The target was a DinB-like domain-containing protein.

Target sequence: MFTRNDDIRNQIWEAISGLNEEQLNLKPTPDHWSTMQVLRHLNLMESLIVKQAHAALEKEQTVSVDKKPYELTLDRSHSVDAPAHLQPPAVPETLANVRYDLEESHQALMHVAQDHDAELLRSKSFLHPVFGEMDLAQWVDFASYHEERHLAQIQDIKQRLGVSRI

Starting binder sequence: QRSSRFFNMESDEAQELLEEFREAIEENGNSDEAFARFSDRFWKKFKEDGFSDEEIFSILIFLFAFFLAVSTGEDAEYFAFFLQ

Predicted structure:
Amino acid sequence: MFTRNDDIRNQIWEAISGLNEEQLNLKPTPDHWSTMQVLRHLNLMESLIVKQAHAALEKEQTVSVDKKPYELTLDRSHSVDAPAHLQPPAVPETLANVRYDLEESHQALMHVAQDHDAELLRSKSFLHPVFGEMDLAQWVDFASYHEERHLAQIQDIKQRLGVSRI
Amino acid sequence: QRSSRFFNMESDEAQELLEEFREAIEENGNSDEAFARFSDRFWKKFKEDGFSDEEIFSILIFLFAFFLAVSTGEDAEYFAFFLQ
Repeated sequence: MFTRNDDIRNQIWEAISGLNEEQLNLKPTPDHWSTMQVLRHLNLMESLIVKQAHAALEKEQTVSVDKKPYELTLDRSHSVDAPAHLQPPAVPETLANVRYDLEESHQALMHVAQDHDAELLRSKSFLHPVFGEMDLAQWVDFASYHEERHLAQIQDIKQRLGVSRI
Repeated sequence: QRSSRFFNMESDEAQELLEEFREAIEENGNSDEAFARFSDRFWKKFKEDGFSDEEIFSILIFLFAFFLAVSTGEDAEYFAFFLQ
């Protein structure tokens, strides 16, 4: 049912498999994230979605919301710069720590998707700032598109650093 | 660019958008939540008016960037994170 999330996550690991830790922490320009910062951002976003999904599941009220076109998050020509305090840490991180945290948040998200029936997931929702109300099934699916957006960013970083051999 | 259609909007449409946003803030009492609820209503209204999903997305991204630029304090912390 939610197999896209695992497929995209596997492509993330494949995309970074040829990079050492120094390369992962190297910013292509002062204004762009390193690959490691992108990975930490994925962990933070996934963790926030899990937190909000659990809060929504605790609500008694059920809803019915329309499908939003959240696949548009793949369009990287649109972005919003966050204030510096909302960005991933500026200091280098170890791959071991980031991988561990990202695997943990991924398992937590997949448990939300797998431990509840589809009807329940479609009956609970929380707000996205641009798309508005999305149910939990949409949020789980959206997470895969958000991650795919950043897979493309990782490939751009690799190209800028001269390490991509696609 | 996609936002150029928005800059060409009639002043009546711009006033309507601002009123919708102001109303959403008053209803929800939280500027982040108010903007998100405004976005939800915006999707419905502008789909009915014949805007494409891509146009609506571009407009909302532009409006959200403006909203963040004028916001103060930490109220935007939660939602700004989703759009990076």

All structures and binding effects described here are model predictions, not experimental findings.

## Candidate 1: L68K+F82L

In the binder, L68 on helix 4 only grazed target V80, while F82 on helix 5 lay against target M45, L48, P129 and W139. For the binder carrying L68K+F82L, the predicted association was on par with the starting design, which remained the working design.

K68 rested against target V80, and L82 kept the phenylalanine's partners except W139. Leucine probably supplied enough nonpolar surface for this patch, although the paired mutations could have offset each other.

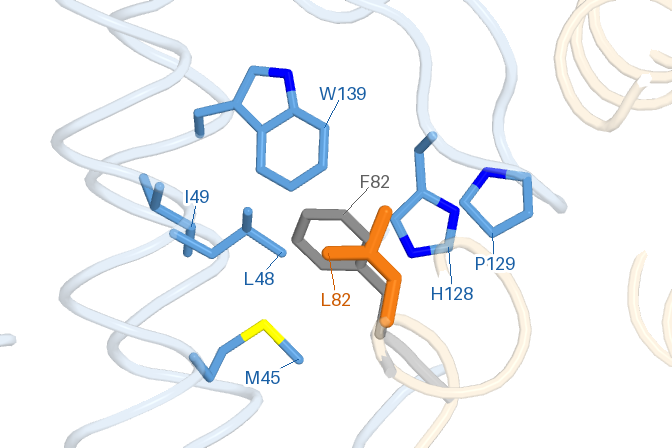
F82L is shown with the old side chain in gray and the new one in orange, beside target M45, L48, P129 and W139 in blue. These views use one predicted model apiece and draw its polar contacts as dashes; the discussion ignores those that don't recur across predictions.

## Candidate 2: E77W+F82W

Binder E77, also on helix 5, had only a marginal contact with target L86, and F82 occupied the patch just described. With E77W+F82W in place, predicted binding was about the same, and neither mutation was kept.

W77 found no lasting partner, and W82 met target H128 in place of its former neighbors. The indole may have been too large for the original site, but the contacts did not explain why leaving it cost so little.

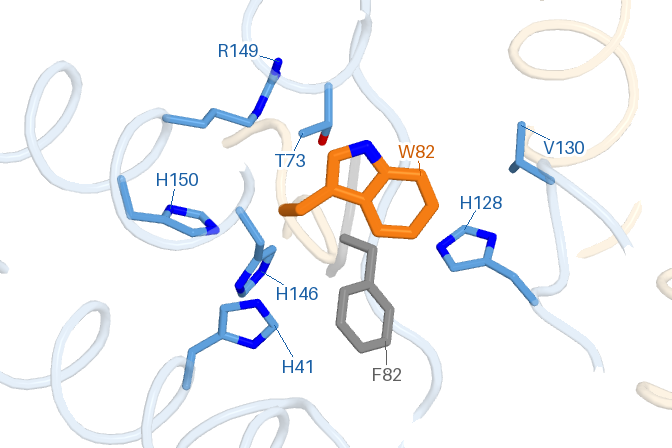
F82W is shown near target H128 and V130, with the old binder laid onto the new pose.

## Candidate 3: A80V

Binder A80, on helix 5, brushed target A82 and P83. Introduced into the binder, A80V gave a predicted affinity that was conserved, and the working design stayed as it was.

The larger side chain reached target A82 more fully, while binder Y78 lost target L48. The gain and loss may have balanced.

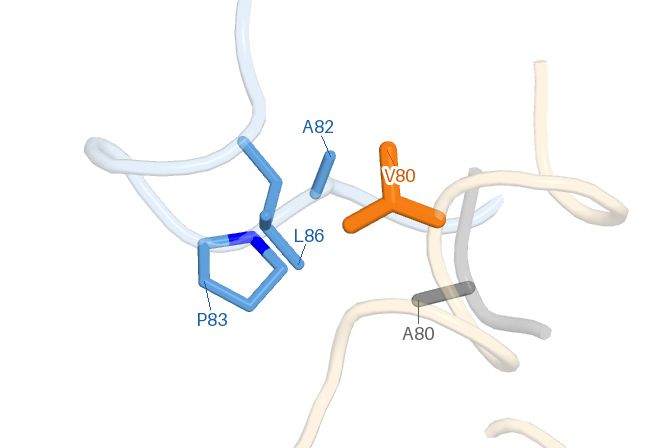
A80V is shown beside target A82, P83 and L86.

## Candidate 4: F79W

Binder F79, on helix 5, rested on P129 in a target loop. For the F79W variant, binding was expected to be on par with the working design's, so it was set aside.

W79 still met only target P129, and binder Q84 lost target A82. The larger ring apparently found nothing more to cover.

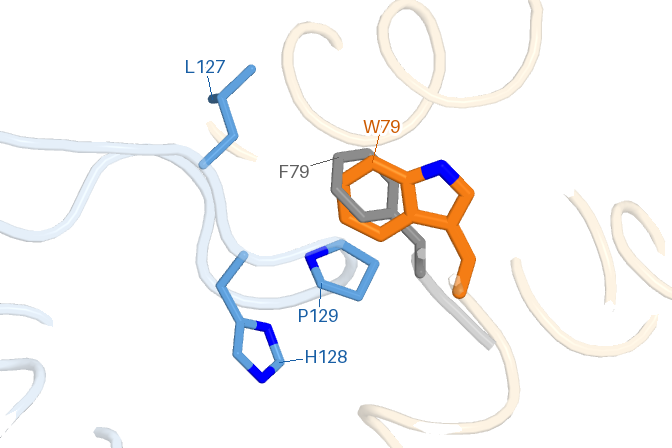
F79W is shown beside target L127, H128 and P129.

## Candidate 5: Y78N+F81S

On binder helix 5, Y78 touched target L48, and F81 sat against the helical surface formed by target H41, L44, M45 and L48. Y78N+F81S left the predicted interaction essentially unchanged and was not adopted.

N78 only skimmed target H85, and S81 met target L86. Replacing aromatic rings with small polar groups usually sacrifices hydrophobic burial, and these contacts did not account for the tolerance.

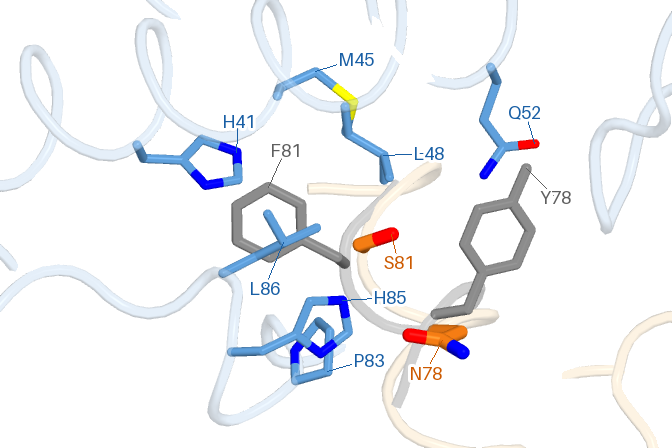
Y78N+F81S is shown among target H41, M45, L48, H85 and L86.

## Candidate 6: E54Y+L60F

On binder helix 4, E54 contacted target L72, and L60 contacted target V130. With E54Y+L60F, the binder plausibly bound worse according to the prediction, and the pair was dropped.

Y54 kept target L72, added D75 and H78, and hydrogen-bonded to D75, while F60 stayed on target V130. On binder helix 3, however, A36 and R37 lost target L127, and S39 lost target V130. The added bulk may have eased that helix away, though neither mutation could be singled out.

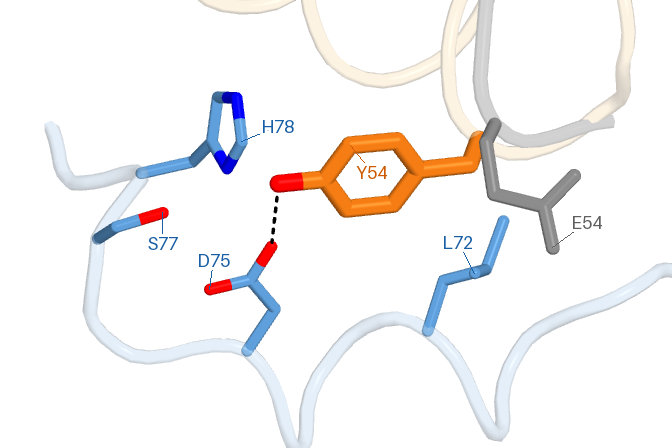
E54Y is shown beside target L72, D75 and H78.

## Candidate 7: D32F+F79V

Binder D32, on helix 3, had no persistent target contact, and F79 lay on target P129. For the binder carrying D32F+F79V, the predicted association was favored, and this became the working design.

F32 covered target P129 and the strand residue L127, while V79 retained P129. Binder A65 also reached target V80, and the backbone of binder S71 hydrogen-bonded to target H85, although some contacts from binder D40, W43 and F57 disappeared. Exchanging an unengaged charge for a ring against nonpolar residues offered a likely explanation, but neither mutation was tested alone.

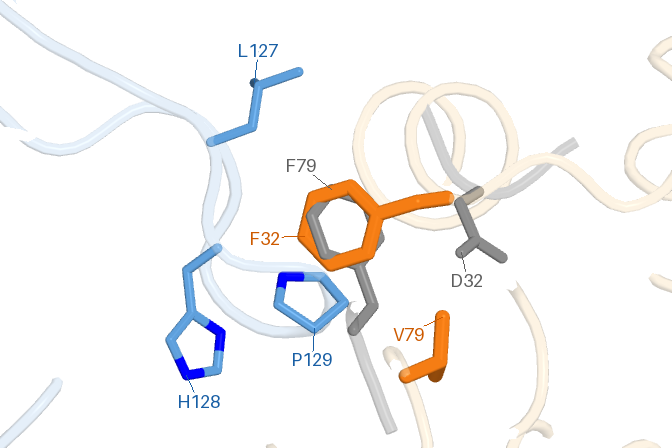
D32F+F79V is shown beside target L127, H128 and P129.

## Candidate 8: Q84N

The binder's terminal residue, Q84, touched target W33 and H41 and hydrogen-bonded through its backbone to target R149 and H150. With Q84N in place, predicted binding was weaker than for the working design, so glutamine stayed.

N84 retained only target W33, and binder F32 lost target L127 and P129. Asparagine has the same amide on a shorter chain, which perhaps could not reach its neighbors while leaving the backbone placed for hydrogen bonding.

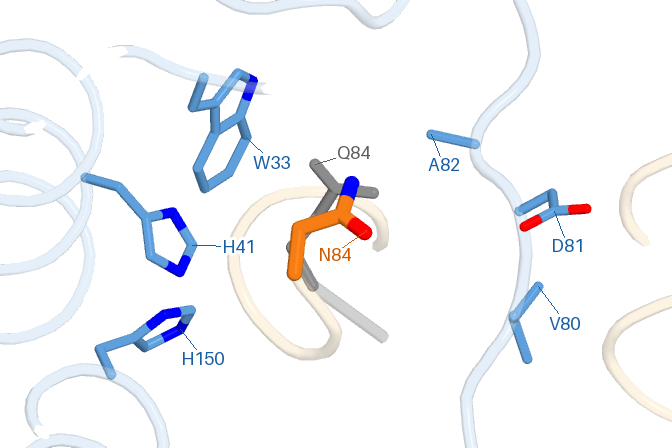
Q84N is shown among target W33, H41 and H150.

## Candidate 9: A36V

Binder A36, a helical turn from F32, contacted target L127. Introduced into the binder, A36V gave an improved predicted affinity and was carried forward in the working design.

V36 kept target L127. At the binder's terminus, the L83 backbone gained a hydrogen bond to target R149 and Q84 reached target A82, while binder S58 lost its hydrogen bond to target H78. Valine's extra methyl groups probably fitted the leucine more snugly, and may have helped seat the binder as a whole.

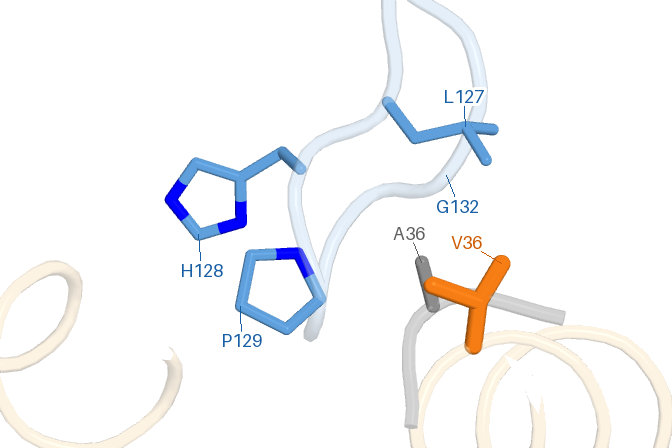
A36V is shown near target L127, P129 and G132.

## Candidate 10: Y78N+Q84N

Binder Y78 lay on target L48. Binder Q84 now touched target W33 and A82 and hydrogen-bonded to the target V80 backbone, while its own backbone engaged target R149 and H150. For the Y78N+Q84N variant, binding was expected to be much weaker than the working design's, and it was discarded.

The binder shifted, leaving N78 only glancing contacts and N84 only target W33. Binder F81 lost target H41 and L44, and F32 lost target L127. Shortening both side chains probably loosened helix 5 and the terminus together.

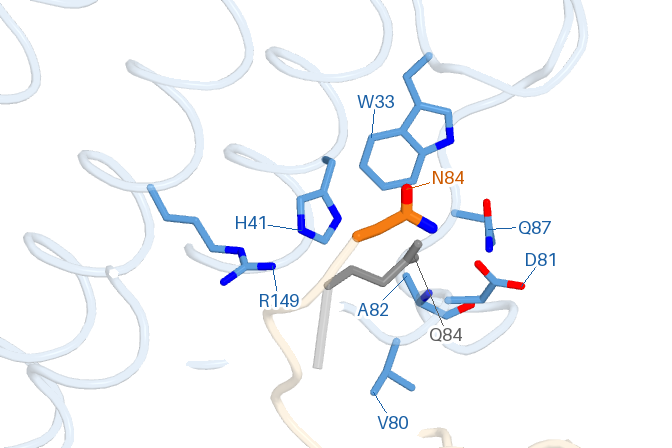
Q84N is shown among target W33, V80, A82 and R149.

## Candidate 11: Y78N

Y78N alone replaced the binder ring resting on target L48. It greatly weakened the predicted interaction and was not kept.

The N78 backbone hydrogen-bonded to target Q52, but the binder again moved, with the same losses at F81 and F32. The tyrosine seemed to help hold this particular arrangement, since its replacement had been tolerated alongside F81S in the starting design.

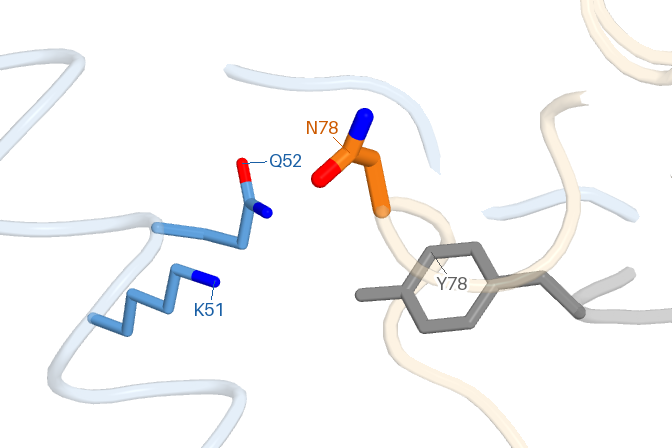
Y78N is shown near target K51 and Q52, with the old binder laid onto the new pose.

## Candidate 12: D53P

Binder D53, early in helix 4, contacted target P69. With D53P, the binder was predicted to bind far worse, and the working design was retained.

P53 left target P69 and only grazed L72, and the backbone of binder Q84 lost its hydrogen bond to target H150. Proline restricts the backbone and removes a charge, either of which might have mattered, but the modest contact changes did not explain so large an effect.

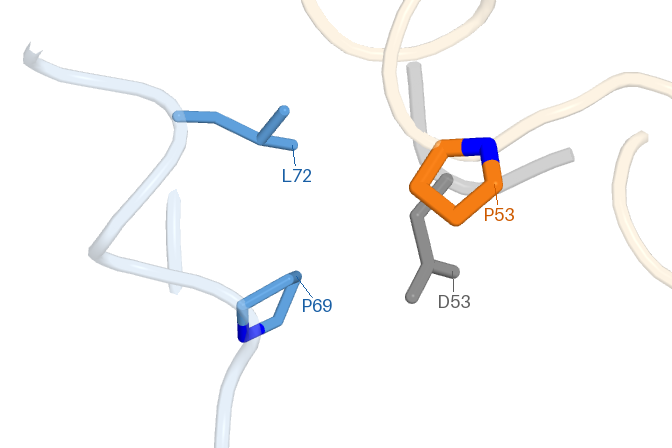
D53P is shown beside target P69 and L72.

## Candidate 13: A80V+Q84N

Binder A80 lightly brushed target V80, D81 and A82, while Q84 held its terminal hydrogen bonds. For the binder carrying A80V+Q84N, the predicted association was strongly disfavored, and the pair was rejected.

In a shifted pose, binder V80 met target M45, A82, P83 and L86, but N84 made only faint contacts. Binder F32 lost target L127, and Y78 lost target L48. Earlier single mutations pointed to Q84N as the likelier cause, although they were made in different backgrounds.

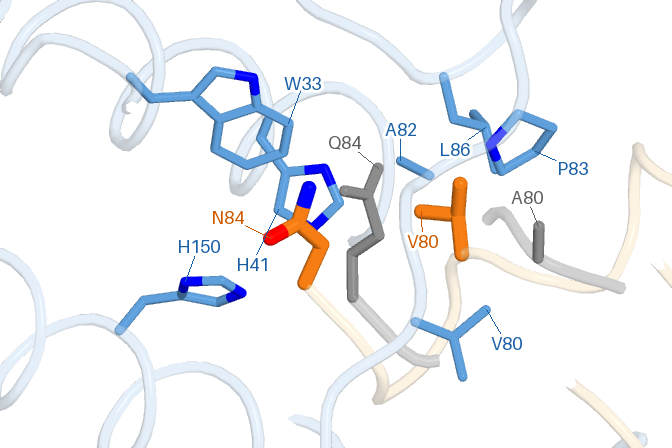
A80V+Q84N is shown among target W33, A82, P83, L86 and H150.

## Candidate 14: F81S

Binder F81 spanned target H41, L44, M45, L48 and L86. With F81S in place, predicted binding was much weaker, so phenylalanine stayed.

S81 scarcely reached target H41, M45 and L48, and the binder L83 backbone lost its hydrogen bond to target R149. Serine probably left this largely nonpolar surface uncovered. As with Y78N, the neutral result of candidate 5 suggested that the cost depended on the rest of the binder.

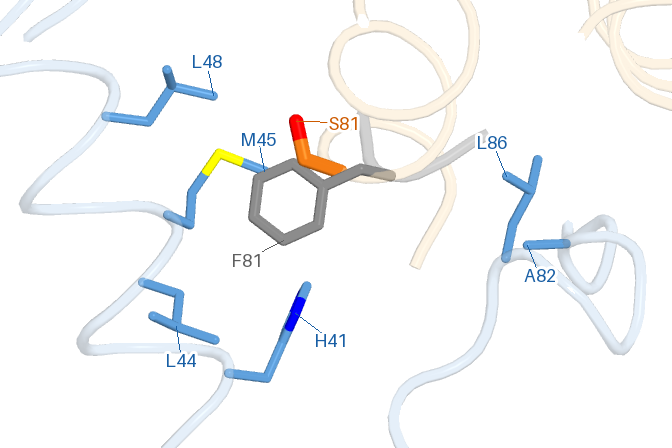
F81S is shown among target H41, L44, M45, L48 and L86.

## Candidate 15: E77I

In the working design, binder E77 lay against target P83. Introduced into the binder, E77I severely compromised the predicted affinity and was dropped.

I77 met target L86 instead, while binder F32 lost target L127, S39 lost target V130, and the Q84 backbone lost its bond to target R149. The new nonpolar contact may have drawn the binder out of register. A need for charge was not established, because E77W had been tolerated with F82W in the starting design.

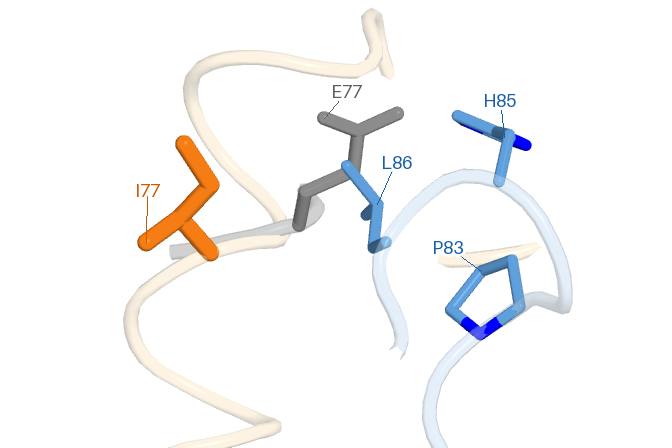
E77I is shown beside target P83, H85 and L86.

## Candidate 16: L60Q

Binder L60 now made only slight contact with target V130. For the L60Q variant, binding was expected to be far weaker than the working design's, and leucine was retained.

Q60 lay against target V130, and binder V36 gained target P129, so lost contacts were not the explanation. A polar amide may have been costly to bury beside valine, or may have disturbed the binder's own core.

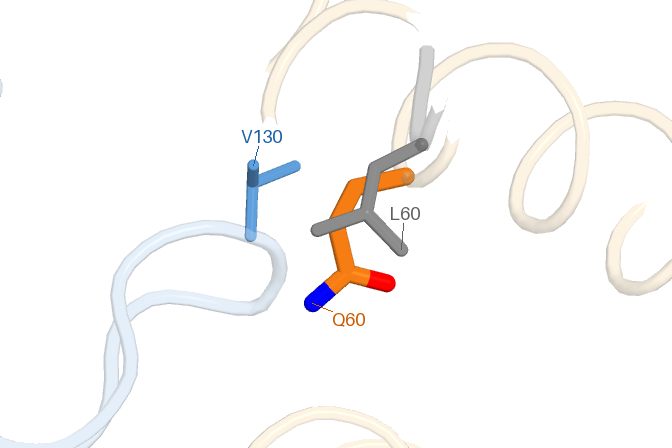
L60Q is shown beside target V130.

## Candidate 17: A80V+F82Y

Binder A80 skimmed target V80, D81 and A82, and binder F82 sat among target L48, H128, P129 and W139. A80V+F82Y sharply weakened the predicted interaction, leaving the working design unchanged.

The binder moved, its V80 had no stable partner, and Y82 merely brushed target V80 and D81. Binder F32 lost target L127 and P129. The tyrosine hydroxyl may have suited the nonpolar site poorly, since leucine and tryptophan had been tolerated in earlier pairs, but its effect was not separated from that of A80V.

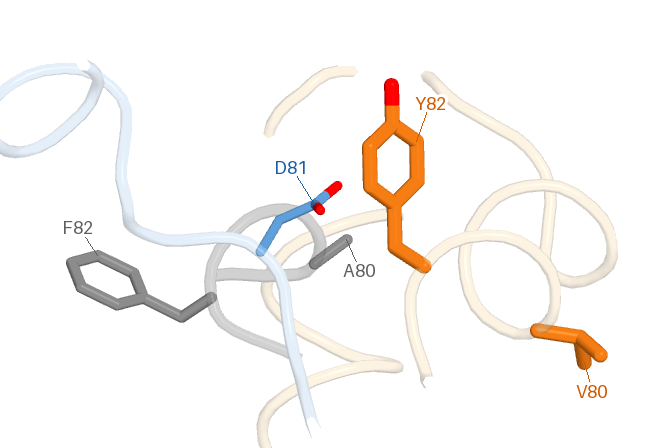
A80V+F82Y is shown near target D81, with the old binder laid onto the new pose.

## The final design and the target's preferences

The best design was candidate 9, carrying D32F+A36V+F79V. It was predicted to bind far better than the starting design, and its interface was modelled with confidence.

Final binder sequence: QRSSRFFNMESDEAQELLEEFREAIEENGNSFEAFVRFSDRFWKKFKEDGFSDEEIFSILIFLFAFFLAVSTGEDAEYVAFFLQ

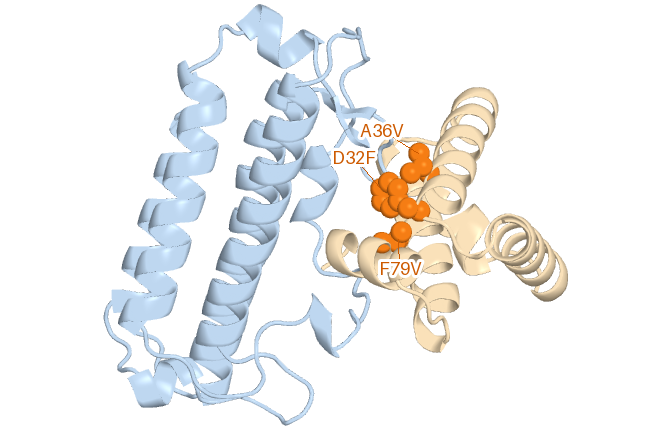
The final complex is shown with the target in pale blue, the binder in pale orange and the mutated side chains as orange spheres.

The predictions favored nonpolar cover for target L127 and the adjoining P129–F131 loop. Binder F32 and V36 covered L127, V79 sufficed at P129, and W43, F57 and F64 lined the loop, with S39 and W43 hydrogen-bonding to its backbone. On the target's helical surface around M45 and L48, the favored arrangement used aromatic binder residues Y78 and F81, with nonpolar F82 reaching toward W139. At the terminus, glutamine was preferred to asparagine at binder position 84, where the backbone engaged target R149 and H150.

In this arrangement, the predictions argued for keeping binder D53, L60 and E77 rather than substituting proline, glutamine and isoleucine, respectively, and against small polar residues at positions 78 and 81. They gave little support to bulk for its own sake, and disfavored several mutations that made a new local contact while the binder lost its hold on target L127.